The target is a GntR family transcriptional regulator from Eubacteriales.

Target sequence: MIIIDKQSRVPVYEQIKNQIITFIRIGVYPAHSKLPSIRAISAETATNVNTVKKAFAELELSGVIYTVPGTGSFVSENALQSSSVTAKALRELREALAVARSVGVTESEVIELAGSVYKEDI

Starting binder sequence: SFIELFQELMRLAEELYEAGGDSERRREAIRSLIELLQEMFEEVERSGSEQAESIKKFLRKMQEFLDAAQ

Predicted complex (target, then binder):
Amino acid sequence: MIIIDKQSRVPVYEQIKNQIITFIRIGVYPAHSKLPSIRAISAETATNVNTVKKAFAELELSGVIYTVPGTGSFVSENALQSSSVTAKALRELREALAVARSVGVTESEVIELAGSVYKEDI
Amino acid sequence: SFIELFQELMRLAEELYEAGGDSERRREAIRSLIELLQEMFEEVERSGSEQAESIKKFLRKMQEFLDAAQ
Repeated sequence: MIIIDKQSRVPVYEQIKNQIITFIRIGVYPAHSKLPSIRAISAETATNVNTVKKAFAELELSGVIYTVPGTGSFVSENALQSSSVTAKALRELREALAVARSVGVTESEVIELAGSVYKEDI
Repeated sequence: SFIELFQELMRLAEELYEAGGDSERRREAIRSLIELLQEMFEEVERSGSEQAESIKKFLRKMQEFLDAAQ
């Protein structure tokens, strides 16, 4: 289900993208699950089909979804590891490491901390 | 309004994702989402929207997901 705020300053195609990404992030759309069709979203939201196509094209280009011709669009196995999401996360990590280094945190302390973070319960 | 409730849904969904493995944050986000879904069901019934059945179907799917995630 996509809900469009037509009074928002956020472009409609961007609203569609953000909602799909959020539902993938929380697990509502698991890997390889089928997304609503472009035509279904266009009809439900009263949105021009080309606007929905733009949102899907950008999601596909960034690796969040993939398309099987004649069948539909699906969540990629590595949707949350798309270059834009991963790049942002790695950039933030790099900045934090630079700060830690500047105050004397050693490489071995960083490695041990990273190990503990990856062992945390989810 | 329903749009305002949906925007809060998106915000809480993002909080659930950012909570990650932090069990306390995760539990609080799930509780807040479940409470929000109840409010959204009531708003849909009040509004009489022609999309009401489509919206209720989505809200039921979210409820089932959140119940399993507790």

All structures and binding outcomes described here are computed predictions, not measurements.

## Variant 1: A13→G

A13→G is predicted to be roughly affinity-neutral. In the starting design, A13 on the binder's first helix rests against target I26. Glycine removes that methyl group, which seems to matter little, although the variant's placement on the target is uncertain. The starting design stays.

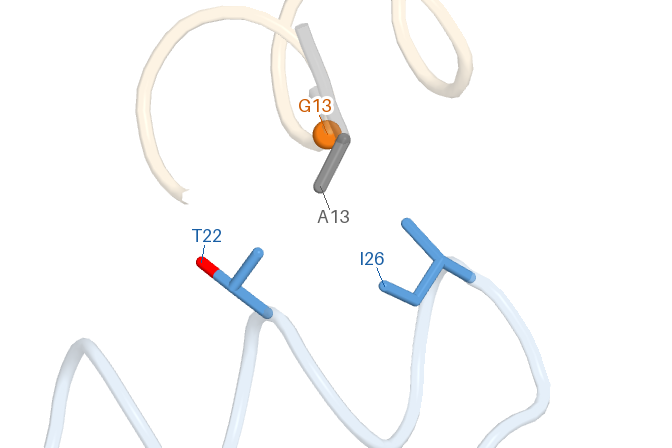
A13→G near target T22 and I26, with the old side chain in gray, the new in orange and target residues in blue. In every panel, a dashed line is a polar contact in that particular model; the discussion ignores those that don't recur across predictions.

## Variant 2: D22→F/S54→F

With D22→F/S54→F, modelled binding is about as strong as in the starting design. Binder D22 sits in a loop with no lasting target contact, while S54, on the third helix, only grazes target M1 and E44. The variant has no reliable pose, and adding aromatic rings at these marginal sites brings no apparent benefit. Neither is kept.

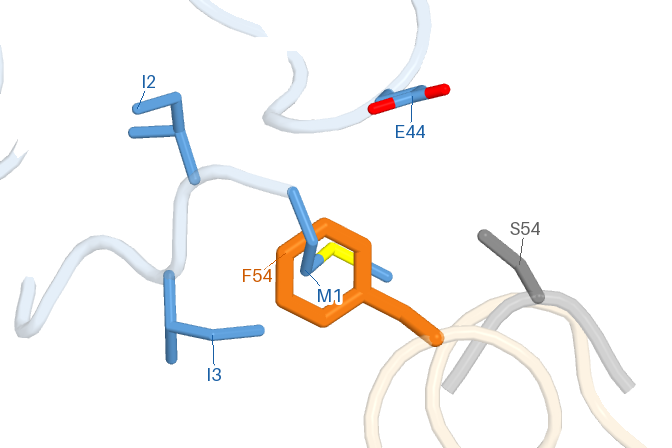
S54→F overlaid on the earlier pose, with target M1, I2, I3 and E44.

## Variant 3: A13→I/E14→K/G21→I

According to the prediction, A13→I/E14→K/G21→I binds worse than the starting design. Before mutation, binder A13 meets target I26, E14 brushes target T22, and loop residue G21 makes no steady contact. Isoleucine may crowd position 13 or strain the loop, and lysine reverses a charge near target R25. With no dependable pose, these possibilities cannot be separated, and all are discarded.

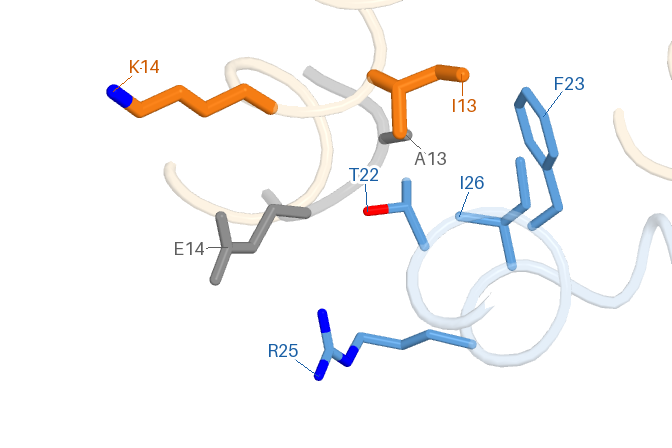
A13→I/E14→K with target T22, F23, R25 and I26.

## Variant 4: M62→E

If we introduce M62→E, we see looser predicted binding. M62, on the binder's third helix, lies against target V28. The variant cannot be placed with confidence, but the likely cost is chemical: a carboxylate gives up favorable contact with water beside a valine that offers nothing in return. Methionine stays.

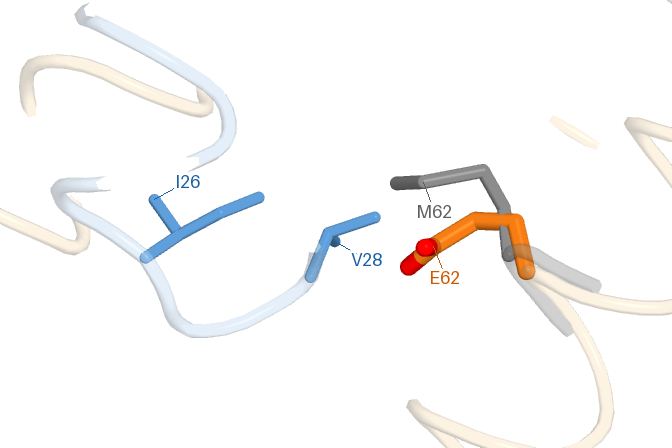
M62→E overlaid on the earlier pose, with target I26 and V28.

## Variant 5: Q7→I/I55→L/F58→V

The combination Q7→I/I55→L/F58→V is predicted to reduce affinity. In the starting binder, Q7 hydrogen-bonds to target D5, I55 touches target M1, and F58 covers target M1 and F23. Isoleucine's side chain cannot form that hydrogen bond, and valine has far less reach than phenylalanine. Either could contribute, but the new pose is uncertain and no mutation is isolated. The set is dropped.

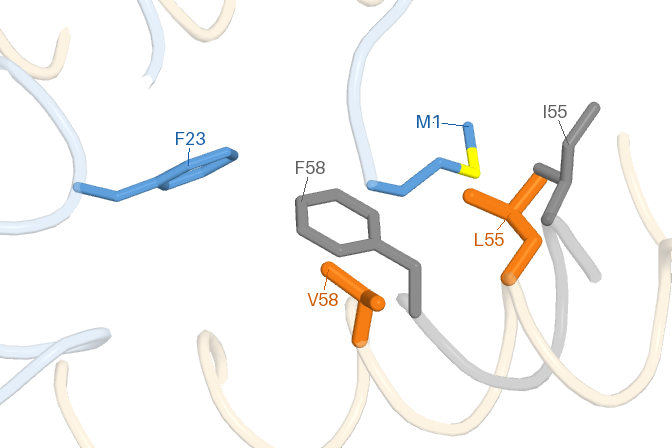
F58→V and I55→L with target M1 and F23.

## Variant 6: F6→H/A13→G

In the F6→H/A13→G variant, predicted binding is stronger than in the starting design. On the binder's first helix, H6 retains phenylalanine's packing against target I3 and Q19 and adds a hydrogen bond to the backbone of target M1. G13 only skims target T22 and I26. Elsewhere, binder F58 gains target V28 and Y29, and K61 reaches V28 as F65 loses it.

Since A13→G alone was neutral, histidine seems to be involved, perhaps because its ring can both pack and hydrogen-bond, though it may depend on the glycine. Both carry forward in the best design so far.

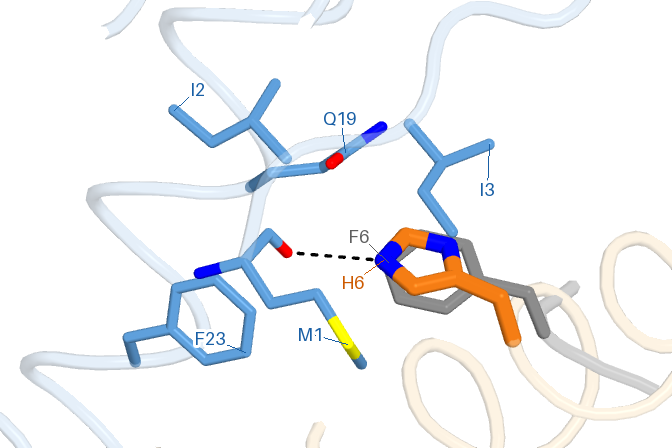
F6→H with target M1, I2, I3, Q19 and F23.

## Variant 7: F65→H

F65→H is predicted to bind better than the best design so far. F65, late in the binder's third helix, lay against target I26 and G27, where a helix gives way to a loop. H65 keeps the G27 contact and hydrogen-bonds to the I26 backbone, while binder L9 gains contact with I26. Helix ends often expose backbone carbonyls, which plausibly suits a ring that can donate a hydrogen bond. H65 is kept.

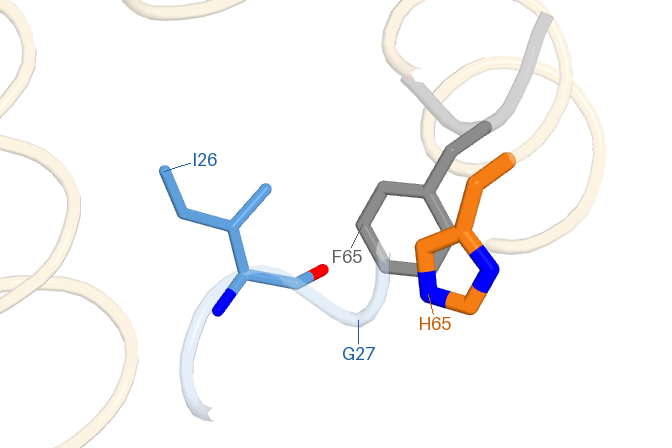
F65→H with target I26 and G27.

## Variant 8: M10→F/S54→E

Introducing M10→F/S54→E gives much looser predicted binding. M10, on the binder's first helix, nestles against target Q19, T22 and F23, whereas S54 has no stable contact. A rigid ring may not fit where flexible methionine does, but the variant has no trustworthy pose and the added charge could also matter. Both are rejected.

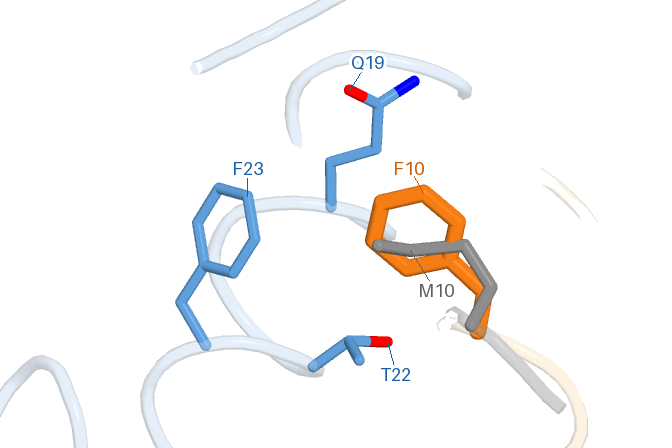
M10→F with target Q19, T22 and F23.

## Variant 9: Q7→N/M10→F

Q7→N/M10→F is predicted to reduce affinity sharply. Binder Q7 no longer holds a steady target contact in the best design so far, so shortening it has little obvious cost. The pose is again unresolved, and suspicion grows that phenylalanine disrupts M10's fit against target Q19, T22 and F23. The pair is not kept.

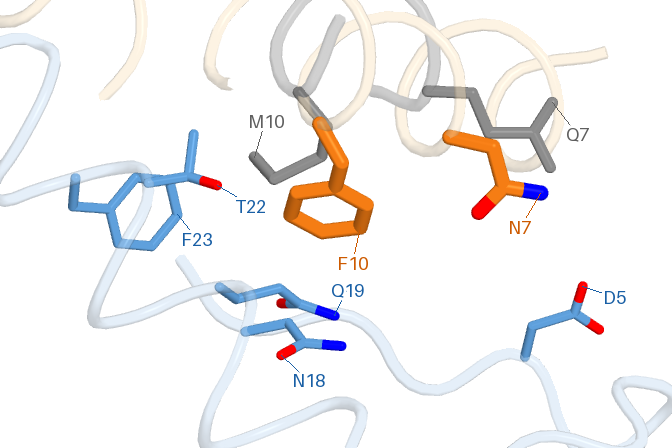
M10→F and Q7→N with target D5, N18, Q19, T22 and F23.

## Variant 10: M10→F/F58→W

With M10→F/F58→W, computed binding is far weaker than in the best design so far. Binder F58 spans target M1, F23, V28 and Y29, so both mutations enlarge residues that meet F23. No convincing pose emerges, and the variant is discarded. M10→F has now accompanied a large loss with three different partners, making it the likely cause, although it is never tested alone.

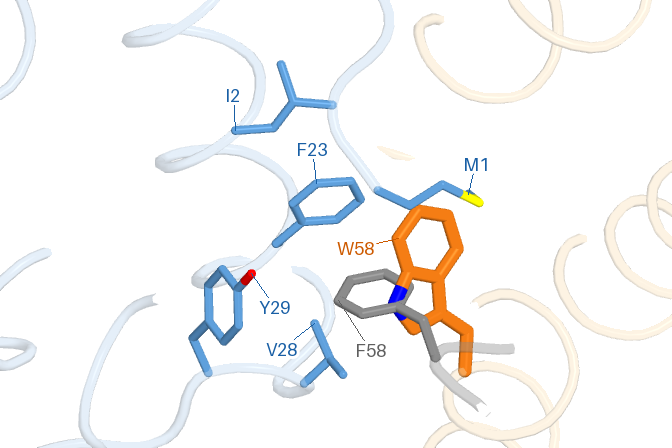
F58→W overlaid on the earlier pose, with target M1, I2, F23, V28 and Y29.

## Variant 11: Q7→N/I55→K/A69→L

According to the prediction, Q7→N/I55→K/A69→L binds better than the best design so far. Binder N7 hydrogen-bonds to target D5, a natural partner for its amide and one that Q7 had lost. K55 still leans on target M1, presumably through its hydrocarbon stem. Near the binder's end, L69 just reaches target I26, where alanine made no steady contact.

The pose also shifts. Binder I3 gains target D5 and L16 gains target I26, while binder F2, L9 and Y17 lose target M1, I26 and L80, respectively. No single mutation can take the credit, and all three carry forward.

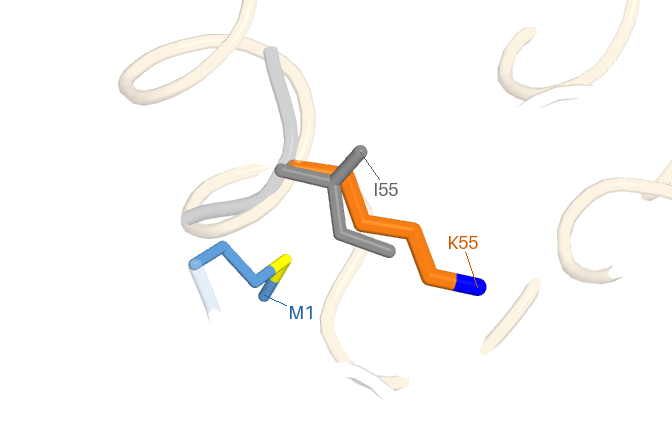
I55→K beside target M1, with the old binder overlaid on the new pose.

## Variant 12: K55→F/H65→I

If we introduce K55→F/H65→I, predicted binding holds about steady. Binder F55 extends lysine's contact with target M1 to target I3. I65 keeps target V28 but gives up G27 and the hydrogen bond to the I26 backbone. Binder K61 now bonds to the V28 backbone, F2 and F58 gain packing, and L16 loses target I26. Gains and losses may cancel, so H65's bond appears helpful but replaceable. K55 and H65 stay.

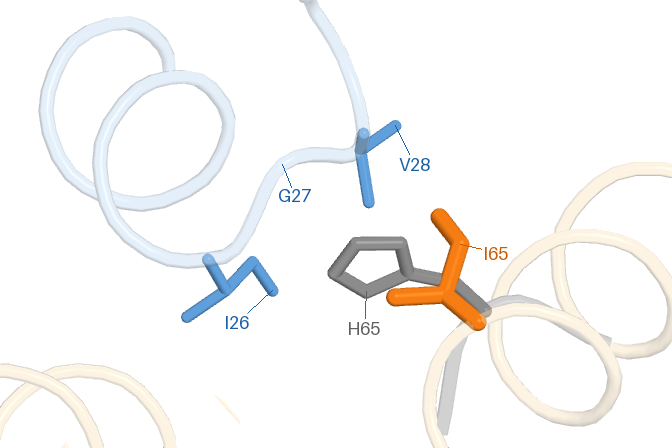
H65→I beside target I26, G27 and V28, with the old binder overlaid on the new pose.

## Variant 13: L9→F/K56→R

L9→F/K56→R is predicted to enhance affinity. On the binder's first helix, F9 lightly touches target I26, with which leucine had no steady contact. Position 56, on the third helix, stays off the target as either lysine or arginine. Binder E14 gains packing with target T22, and Q51 with target M1. These small changes do not clearly explain the improvement. Both mutations are retained.

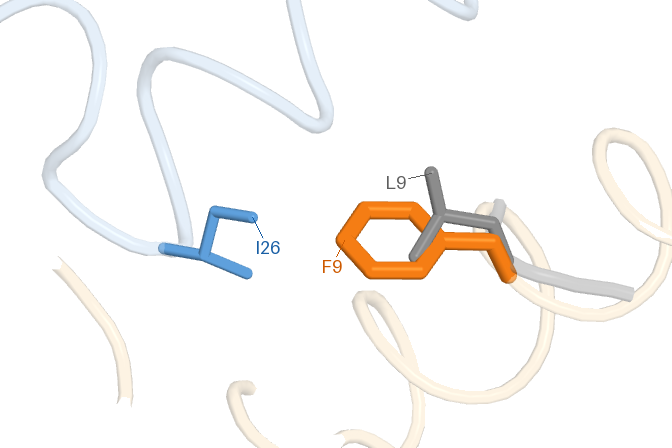
L9→F with target I26.

## Variant 14: E14→D/L16→F/Q51→H

In E14→D/L16→F/Q51→H, modelled binding is weaker than in the best design so far. Binder E14 by now hydrogen-bonds to target T22, forms a salt bridge with target R25, and packs against both. The shorter D14 preserves the polar interactions but loses the packing. F16 meets target I26 as leucine did, while H51, in a binder loop, loses target M1. Reduced packing may explain the decline, and none is kept.

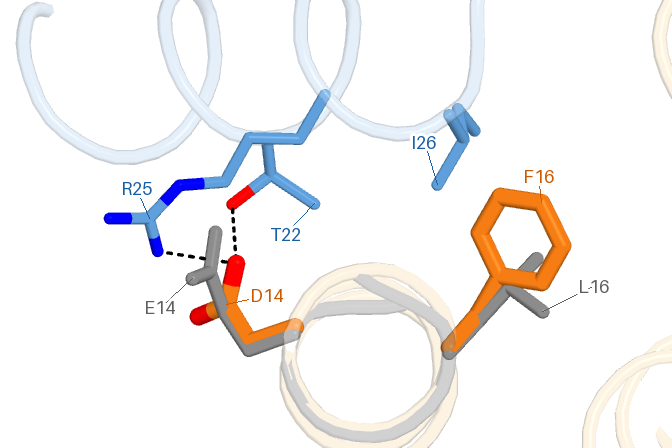
E14→D/L16→F with target T22, R25 and I26.

## Variant 15: I3→T/E14→R/K55→R

I3→T/E14→R/K55→R is predicted to bind far worse than the best design so far. Arginine at binder position 14 replaces the salt-bridge partner of target R25 with a like charge. The other mutations alter binder I3, which rests on target D5, and K55, which rests on target M1. Repulsion is a plausible contributor, but without a reliable pose or separate tests it remains an inference. The variant is dropped.

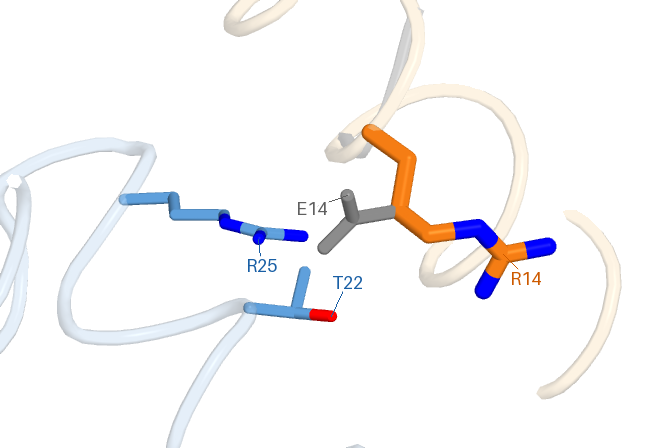
E14→R overlaid on the earlier pose, with target T22 and R25.

## Variant 16: F58→W

Introducing F58→W gives tighter predicted binding. Binder W58 contacts target M1 and F23, just as phenylalanine did, and its broader ring probably covers this hydrophobic patch more fully. Binder F9 settles against target I26, while Q51 loses target M1. Tryptophan's gain here further implicates M10→F in variant 10, though the surrounding binder has changed since then. W58 is kept.

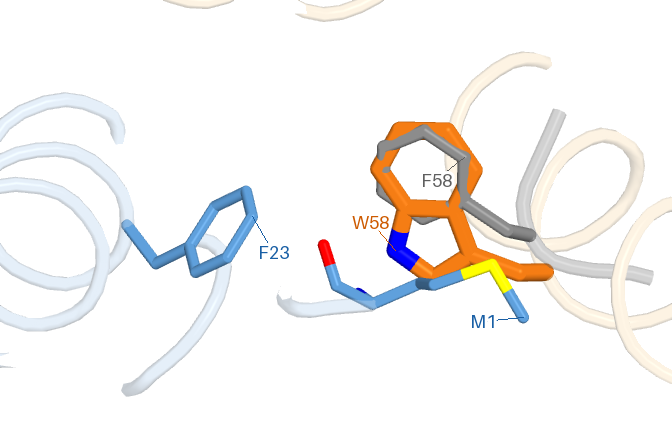
F58→W with target M1 and F23.

## Variant 17: G13→D/E14→V/S54→Y

G13→D/E14→V/S54→Y is predicted to reduce affinity greatly. Aspartate puts a charge where binder G13 skims target T22 and I26. Valine cannot reproduce E14's hydrogen bond to target T22 or its salt bridge with R25, and tyrosine adds bulk where S54 grazes target M1. The pose is uncertain, so the loss cannot be assigned to any one mutation. All are discarded.

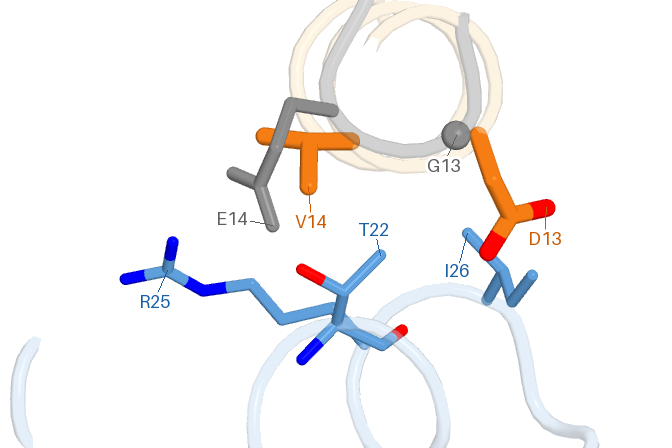
E14→V and G13→D overlaid on the earlier pose, with target T22, R25 and I26.

## The final design

Variant 16 is the best overall, with a confidently modelled interface and far better predicted binding than the starting design. It carries F6→H/Q7→N/L9→F/A13→G/I55→K/K56→R/F58→W/F65→H/A69→L.

Final binder sequence: SFIELHNEFMRLGEELYEAGGDSERRREAIRSLIELLQEMFEEVERSGSEQAESKRKWLRKMQEHLDALQ

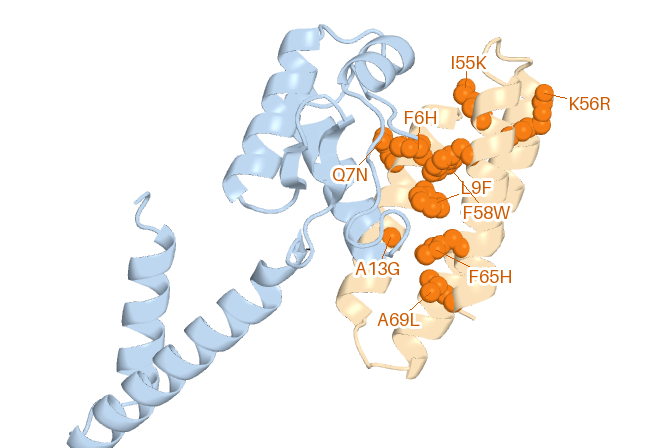
The final complex, with the target pale blue, the binder pale orange and side chains that differ from the start as orange spheres.

## What this target wants

The predictions favor a hydrophobic center supplied by the binder's first and third helices. Flexible M10 fits against target Q19, T22 and F23, a large aromatic at 58 covers target M1 and F23, and nonpolar M62 meets target V28. Binder F9 and L16 pack around target I26, and Y17 rests on target R25.

Around that center, they favor side chains that combine packing with polar contacts. Binder H6 and H65 reach the target backbone at M1 and I26, N7 pairs with target D5, and E14 has the length and charge to engage target T22 and R25. Position 55 appears more tolerant, with isoleucine, lysine and phenylalanine all contacting target M1.

They disfavor glutamate at binder position 62. On the less direct evidence of combined mutations, they also argue against phenylalanine at 10, a small residue at 58, bulk or charge at 13, and shortening, neutralizing or reversing the charge of E14.